A nanobody against ribosomal protein uL29

The surface covered by this nanobody was a helical stretch of uL29, a large ribosomal subunit protein from Desulforudis audaxviator, where aromatic side chains lay among charged ones. Every structure and binding effect we will look at was computed, and none was measured.

Here is the target: MKVKELREMTDVELRKKLADTKDELFRLRFQSATGQLDNPMKIQEVRRRIARVKTVLRERELGIKHA

And here is the starting nanobody: QVQLQESGGGLVQPGGSLRLSCAASGDIFSLDEMGWYRQSPGKQRELVATISSRGSTEHVYSVKGRFTISRENAKNAWYLQMNSLKPEDTGVYYCHAVTIDEPDSWGQGTQVTVSS

Co-folded model of the target and the binder:
């Protein structure tokens, strides 16, 4: 999901997206620790998505606007 | 940095119960995931159970229905309730913490021995 798409979400939607993506990471870490994770790149992909959501939330806290 | 201290281990008969506790101190607001691992003699350290900062839990198959991980946010602590203990559960139990930005943290370990 691109940052532009995240910037179109409401604060409630972004907080839900963050929570859901963190839940996904939690399950992936469990799969990795039990030898059940087939694609280790998935953990890094999900980490990047978390970072993007956090960036958009931080921008809103600072009052940064985008066209 | 997060510092972890385990307690609650000991010697118990098969079928008995123990409750392990882990107290966290330091940079506790960066905690993302907390858990328990164990290491039996001659084996690698293995995951037992984890709990997320949001309260989601996972338990490995060998302990499901017998062990329950929980957390107490007010005390910065998490617990492993171990019921119906078996000799196979014998080992050193380590509490474990994951932060997003730093290396994992480990406790020093507490011995659990299940023997008649």
């Amino acid at each position: 999901m691109k940052v532009k798409e995240l910037r179109e979400m409401t604060d409630v939607e972004l907080r839900k997206k963050l929570a859901d993506t963190k839940d996904e990471l939690f399950r992936l870490r469990f799969q990795s620790a039990t030898g059940q994770l087939d694609n280790p790149m998935k953990i890094q992909e999900v980490r990047r998505r978390i970072a993007r959501v956090k960036t958009v939330l931080r921008e809103r806290e600072l009052g940064i606007k985008h066209a | 940095q997060v510092q972890l201290q385990e307690s609650g281990g000991g010697l118990v008969q098969p079928g008995g119960s123990l409750r392990l506790s882990c107290a966290a101190s330091g940079d506790i607001f960066s905690l993302d995931e907390m858990g328990w691992y164990r290491q039996s003699p001659g084996k690698q350290r293995e995951l037992v159970a984890t709990i997320s900062s949001r309260g989601s839990t996972e338990h490995v198959y060998s302990v499901k229905g017998r062990f329950t991980i929980s957390r107490e946010n007010a005390k910065n602590a998490w617990y492993l309730q171990m019921n119906s203990l078996k000799p196979e559960d014998t080992g050193v139990y380590y509490c474990h913490a994951v932060t997003i930005d730093e290396p994992d943290s480990w406790g020093q370990g507490t011995q659990v021995t299940v023997s008649s």

Residues are numbered sequentially along each chain, with no antibody scheme. In the starting model, the binder's E33, T50, S52, S56 and E58 surrounded target F26, while its L47, E58 and V60 covered target F30. Binder D32 and E33 formed salt bridges with target R29, and binder R54 formed one with target D23. Each variant was built on the best design so far, and every swap names a binder residue.

1. We began with I51V, R54F, S56T and H59K, all in CDR2, and predicted binding moved downward from the start. R54 had paired with target D23 and hydrogen-bonded to the backbone of target K22. Phenylalanine could do neither, and simply rested against target A19 and K22. The other swapped positions kept similar contacts, but binder V60 left target F30. The lost polar bonds were a plausible cause, though the swaps were not separated.

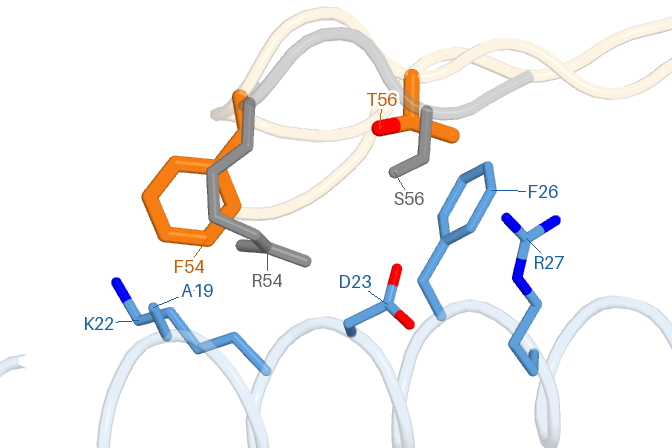
R54F and S56T near target A19, K22, D23, F26 and R27, with old side chains gray, new ones orange and target residues blue. Dashes in these pictures mark polar contacts in a single prediction; the text goes by what most predictions agree on, which may be fewer bonds.

2. E33M in CDR1, with S52M, S56P and E58Y in CDR2, yielded a much looser predicted binder. All four original residues had touched target F26, and E33 had also paired with target R29. The variant could not be placed reliably, so there were no new contacts to read. Crowding around the ring and the missing charge were both possible explanations.

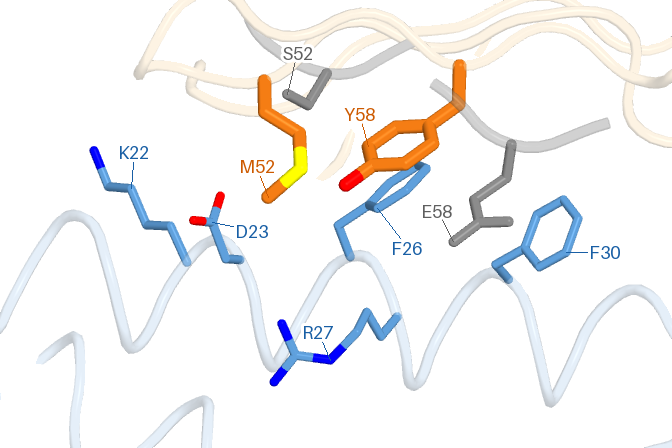
E58Y and S52M near target K22, D23, F26, R27 and F30.

3. The variant D32K, E33D, R54H and E58Q showed a large loss in computed affinity, and its position on the target was uncertain. D32K put a positive charge where an acid had met target R29, and R54H replaced the partner of target D23 with a shorter, mostly neutral residue. Either could have mattered, but no single swap could be blamed.

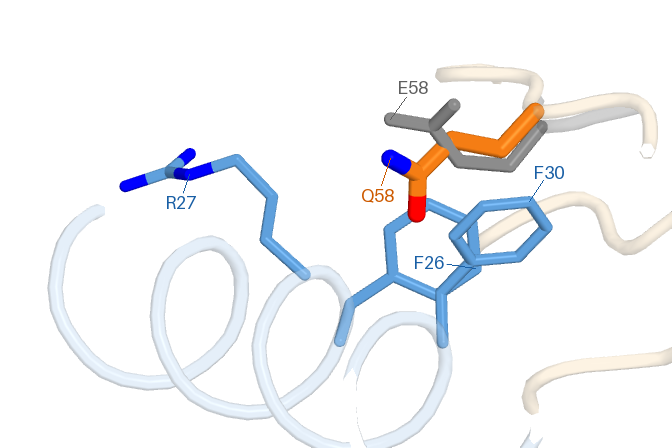
E58Q near target F26, R27 and F30.

4. With E58I alone, modelled binding was far worse than that of the starting design. This CDR2 glutamate had lain against target F26 and F30, and with isoleucine no dependable pose emerged. You might expect a hydrophobic residue to suit two aromatic rings. Perhaps isoleucine, which branches right beside the backbone, had the wrong shape.

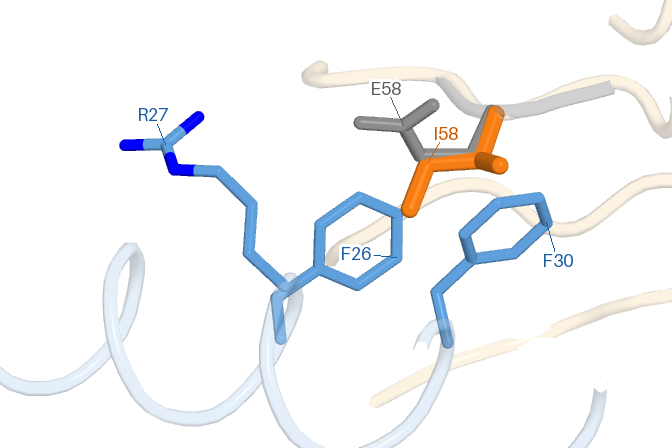
E58I, laid onto the earlier design's pose, near target F26, R27 and F30.

5. Next came S52D, R54K and S56G in CDR2, with I100A in CDR3, which hurt predicted binding badly. The serines had flanked target F26, R54 had reached target K22 and D23, and I100 had only grazed target K54. No trustworthy complex resulted. A charge beside the ring or a floppier loop may have contributed.

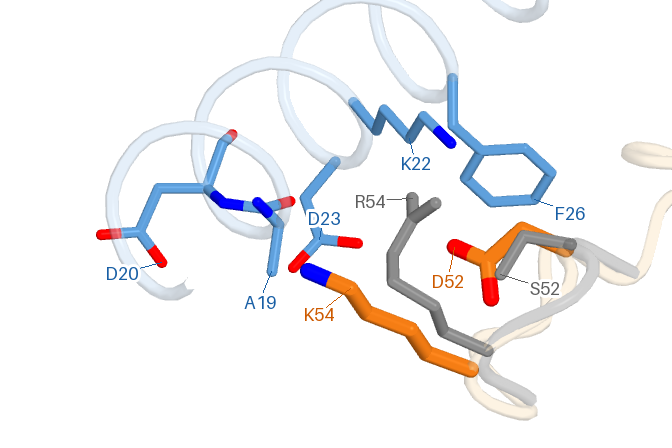
R54K and S52D, laid onto the earlier design's pose, near target A19, D20, K22, D23 and F26.

6. After D32R, I51P, R54F and S56I, binding in the model fell steeply, again without a settled pose. These swaps removed the charges that had paired with target R29 and D23, and altered two residues near target F26. Arginine could have repelled target R29, and proline could have distorted CDR2. The starting design remained the best design so far.

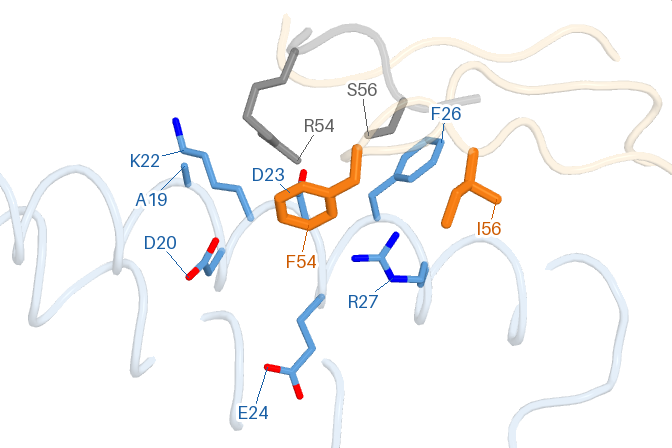
R54F and S56I, laid onto the earlier design's pose, near target A19, D20, K22, D23, E24, F26 and R27.

7. T50D, in CDR2, gave a looser predicted binder. Aspartate still touched target F26, as threonine had, but its neighbours shifted. Binder D32 reached target K22, E33 hydrogen-bonded to the backbone of target F26, and R54 gained a salt bridge to target D20. Meanwhile, binder S56 left target F26 and V60 left target F30. The new polar contacts apparently did not pay for a charge against the ring and poorer aromatic coverage.

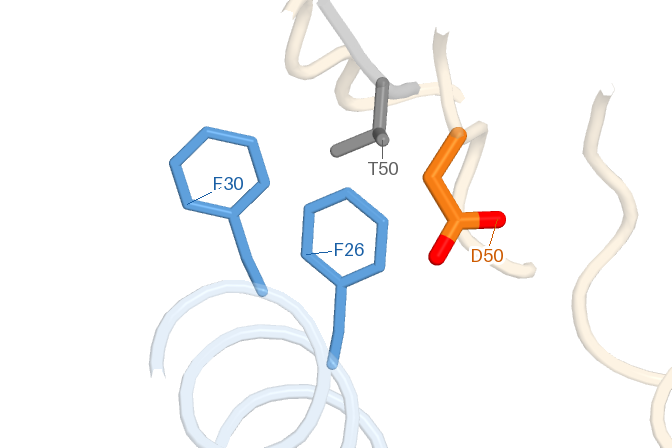
T50D near target F26 and F30.

8. The combination F29S, E33D, E58L and T99F brought a gain in computed affinity and became the best design so far. Binder position 29 made no steady contact either way. D33 kept both the touch on target F26 and the salt bridge to target R29, and F99, in CDR3, newly brushed that arginine. L58 lay against target F26 and F30, as glutamate had. Leucine branches farther out than isoleucine, so it may have offered a nonpolar surface that fitted, but the credit belonged to the group.

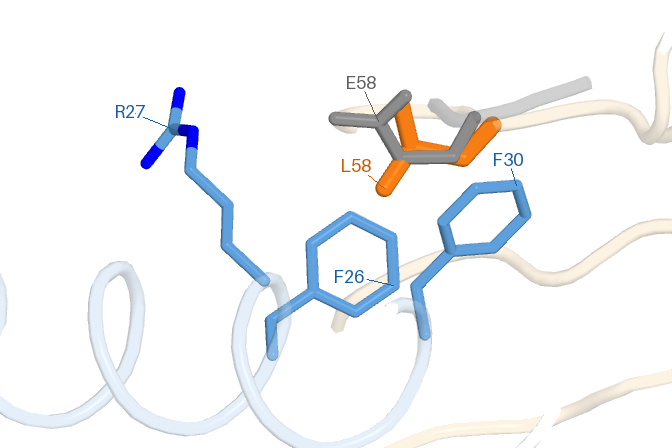
E58L near target F26, R27 and F30.

9. With V98A in CDR3, predicted binding was on par with the best design so far. Alanine leaned on target R29 just as valine had. Binder D33 also settled against that arginine, and the F99 backbone gained a hydrogen bond to it. Valine's extra bulk seemed dispensable, but the swap was not carried forward.

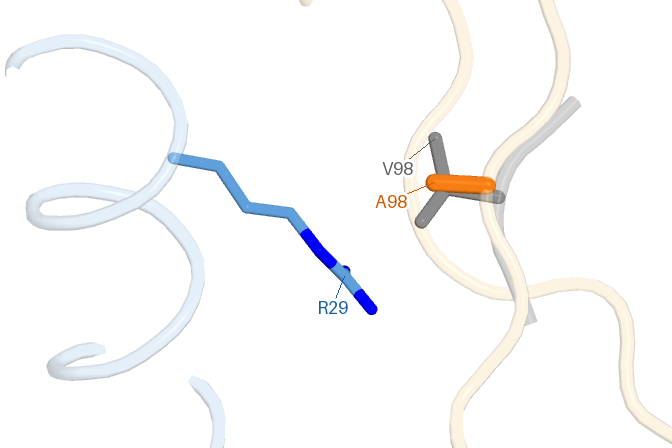
V98A beside target R29.

10. L31I, in CDR1, helped predicted binding and was kept. Neither leucine nor isoleucine made a lasting contact with the target. Elsewhere, however, binder R54 came to rest on target K22, and the F99 backbone hydrogen-bonded to target R29. The effect was presumably indirect, perhaps through loop positioning. That hydrogen bond had also appeared with V98A, without a gain, so it was not a sufficient explanation.

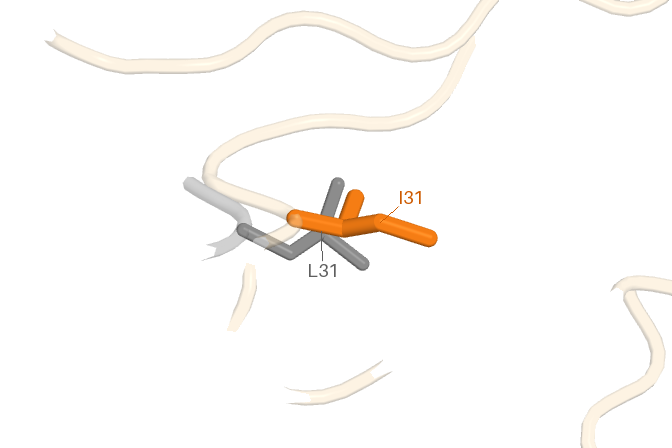
L31I, with no target residue close enough to be drawn.

11. With D33I in CDR1, modelled binding dropped sharply from the new best design. Isoleucine touched target F26 and R29 but could not replace aspartate's salt bridge. The damage also spread: binder D32 lost its own bridge to target R29, F99 lost its backbone hydrogen bond, and R54 slipped off target K22. This suggested that the acid helped organise the contacts around it.

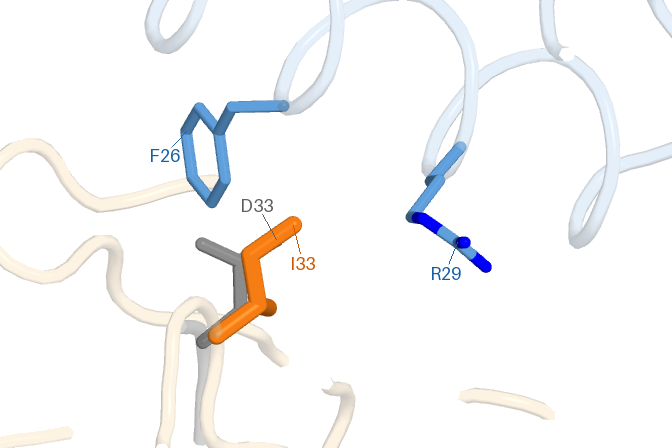
D33I beside target F26 and R29.

12. D33M yielded a looser predicted binder than the best design so far. Methionine also lay against target F26 and R29 without a salt bridge, but the surrounding contacts survived. Its flexible, unbranched chain may explain why it cost less than isoleucine. Both results pointed to a need for negative charge here.

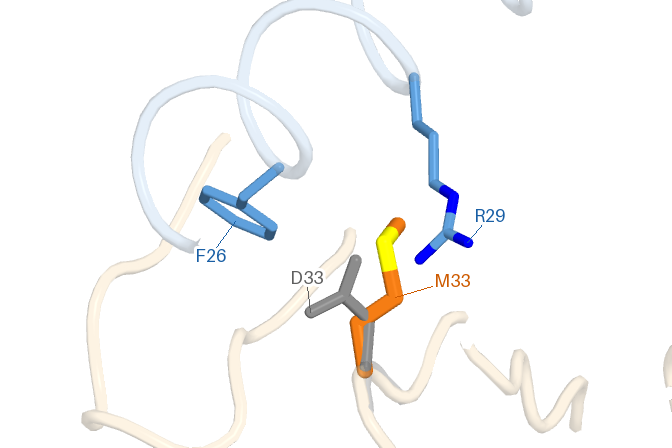
D33M beside target F26 and R29.

13. The variant D32Q, D33P, I51L and S52D suffered a large loss in computed affinity and had no reliable placement. It removed both CDR1 acids that had paired with target R29, and changed two CDR2 residues beside target F26. Losing the acids fitted the single swaps at position 33, though the proline or the new charge could also have contributed.

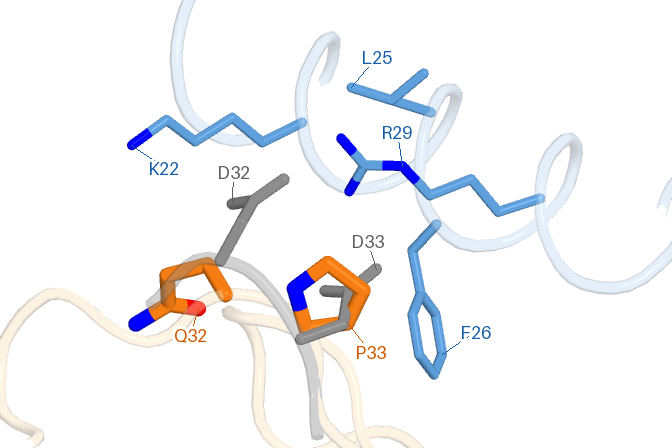
D33P and D32Q, laid onto the earlier design's pose, near target K22, L25, F26 and R29.

14. With D33L, L58I, H59F and V98T, predicted binding was far worse than that of the best design so far, and the pose was unresolved. D33 and V98 had met target R29, L58 had covered both target rings, and H59 had skimmed target F30. Removing the acid at 33 and placing isoleucine at 58 had each been costly alone, making them the likeliest causes.

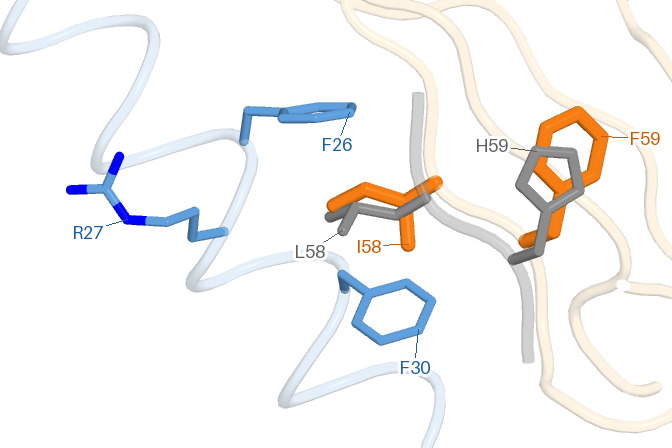
L58I and H59F near target F26, R27 and F30.

15. T50Y, in CDR2, hurt modelled binding. Threonine had touched only target F26, whereas tyrosine reached target R29 and F30 as well. The wider contact did not explain the loss, though a large ring may have been awkward to accommodate. Together with T50D, this suggested a preference for something small and uncharged.

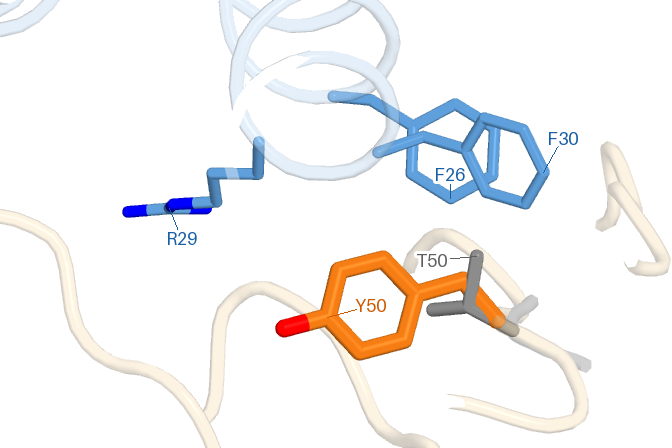
T50Y near target F26, R29 and F30.

16. After F99P in CDR3, predicted binding moved downward. The F99 backbone had hydrogen-bonded to target R29, while proline only grazed that residue. Proline restricts the backbone and lacks an amide hydrogen, so it may have disturbed the loop geometry behind that bond.

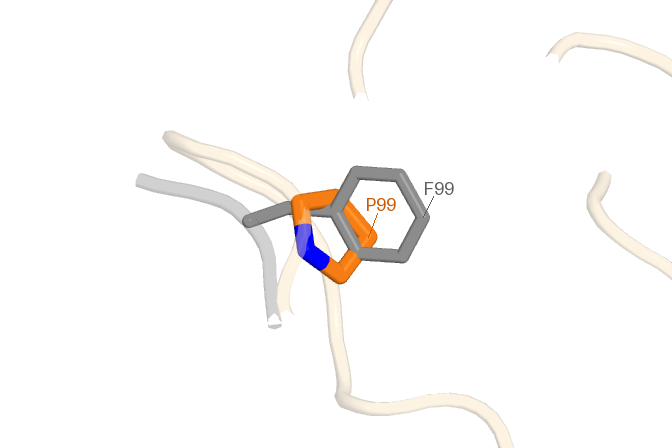
F99P, with no target residue close enough to be drawn.

The overall best was therefore variant 10, carrying F29S, L31I, E33D, E58L and T99F. It was predicted to bind far better than the start, with moderate confidence in the interface.

Here is its sequence: QVQLQESGGGLVQPGGSLRLSCAASGDISSIDDMGWYRQSPGKQRELVATISSRGSTLHVYSVKGRFTISRENAKNAWYLQMNSLKPEDTGVYYCHAVFIDEPDSWGQGTQVTVSS

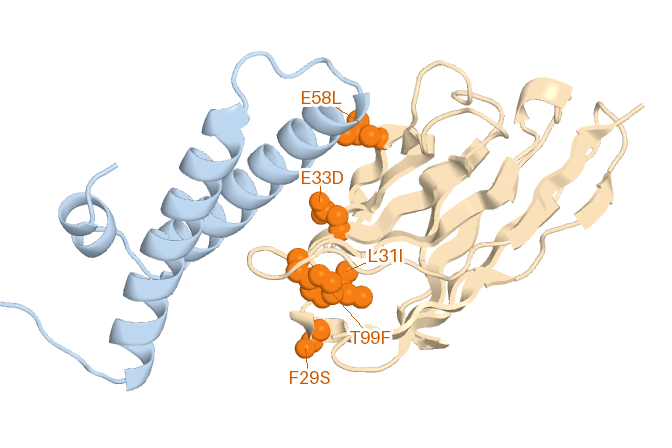
The whole final complex, with the target pale blue, the binder pale orange and side chains that differ from the start as orange spheres.

So what did this target want? The predictions favored close, uncharged cover for target F26 and F30, from the binder's small T50, S52 and S56 and nonpolar L47, L58 and V60. At target R29 they favored acids at binder positions 32 and 33, with the clearest evidence for 33, alongside valine or alanine at 98 and a backbone hydrogen bond from 99. Isoleucine at 31 helped from outside the interface. Binder R54 paired with target D23, while D101 and the I100 backbone engaged target R47, though no single swap tested those contacts. The predictions argued against hydrophobic replacements at 33, isoleucine at 58, aspartate or tyrosine at 50, and proline at 99.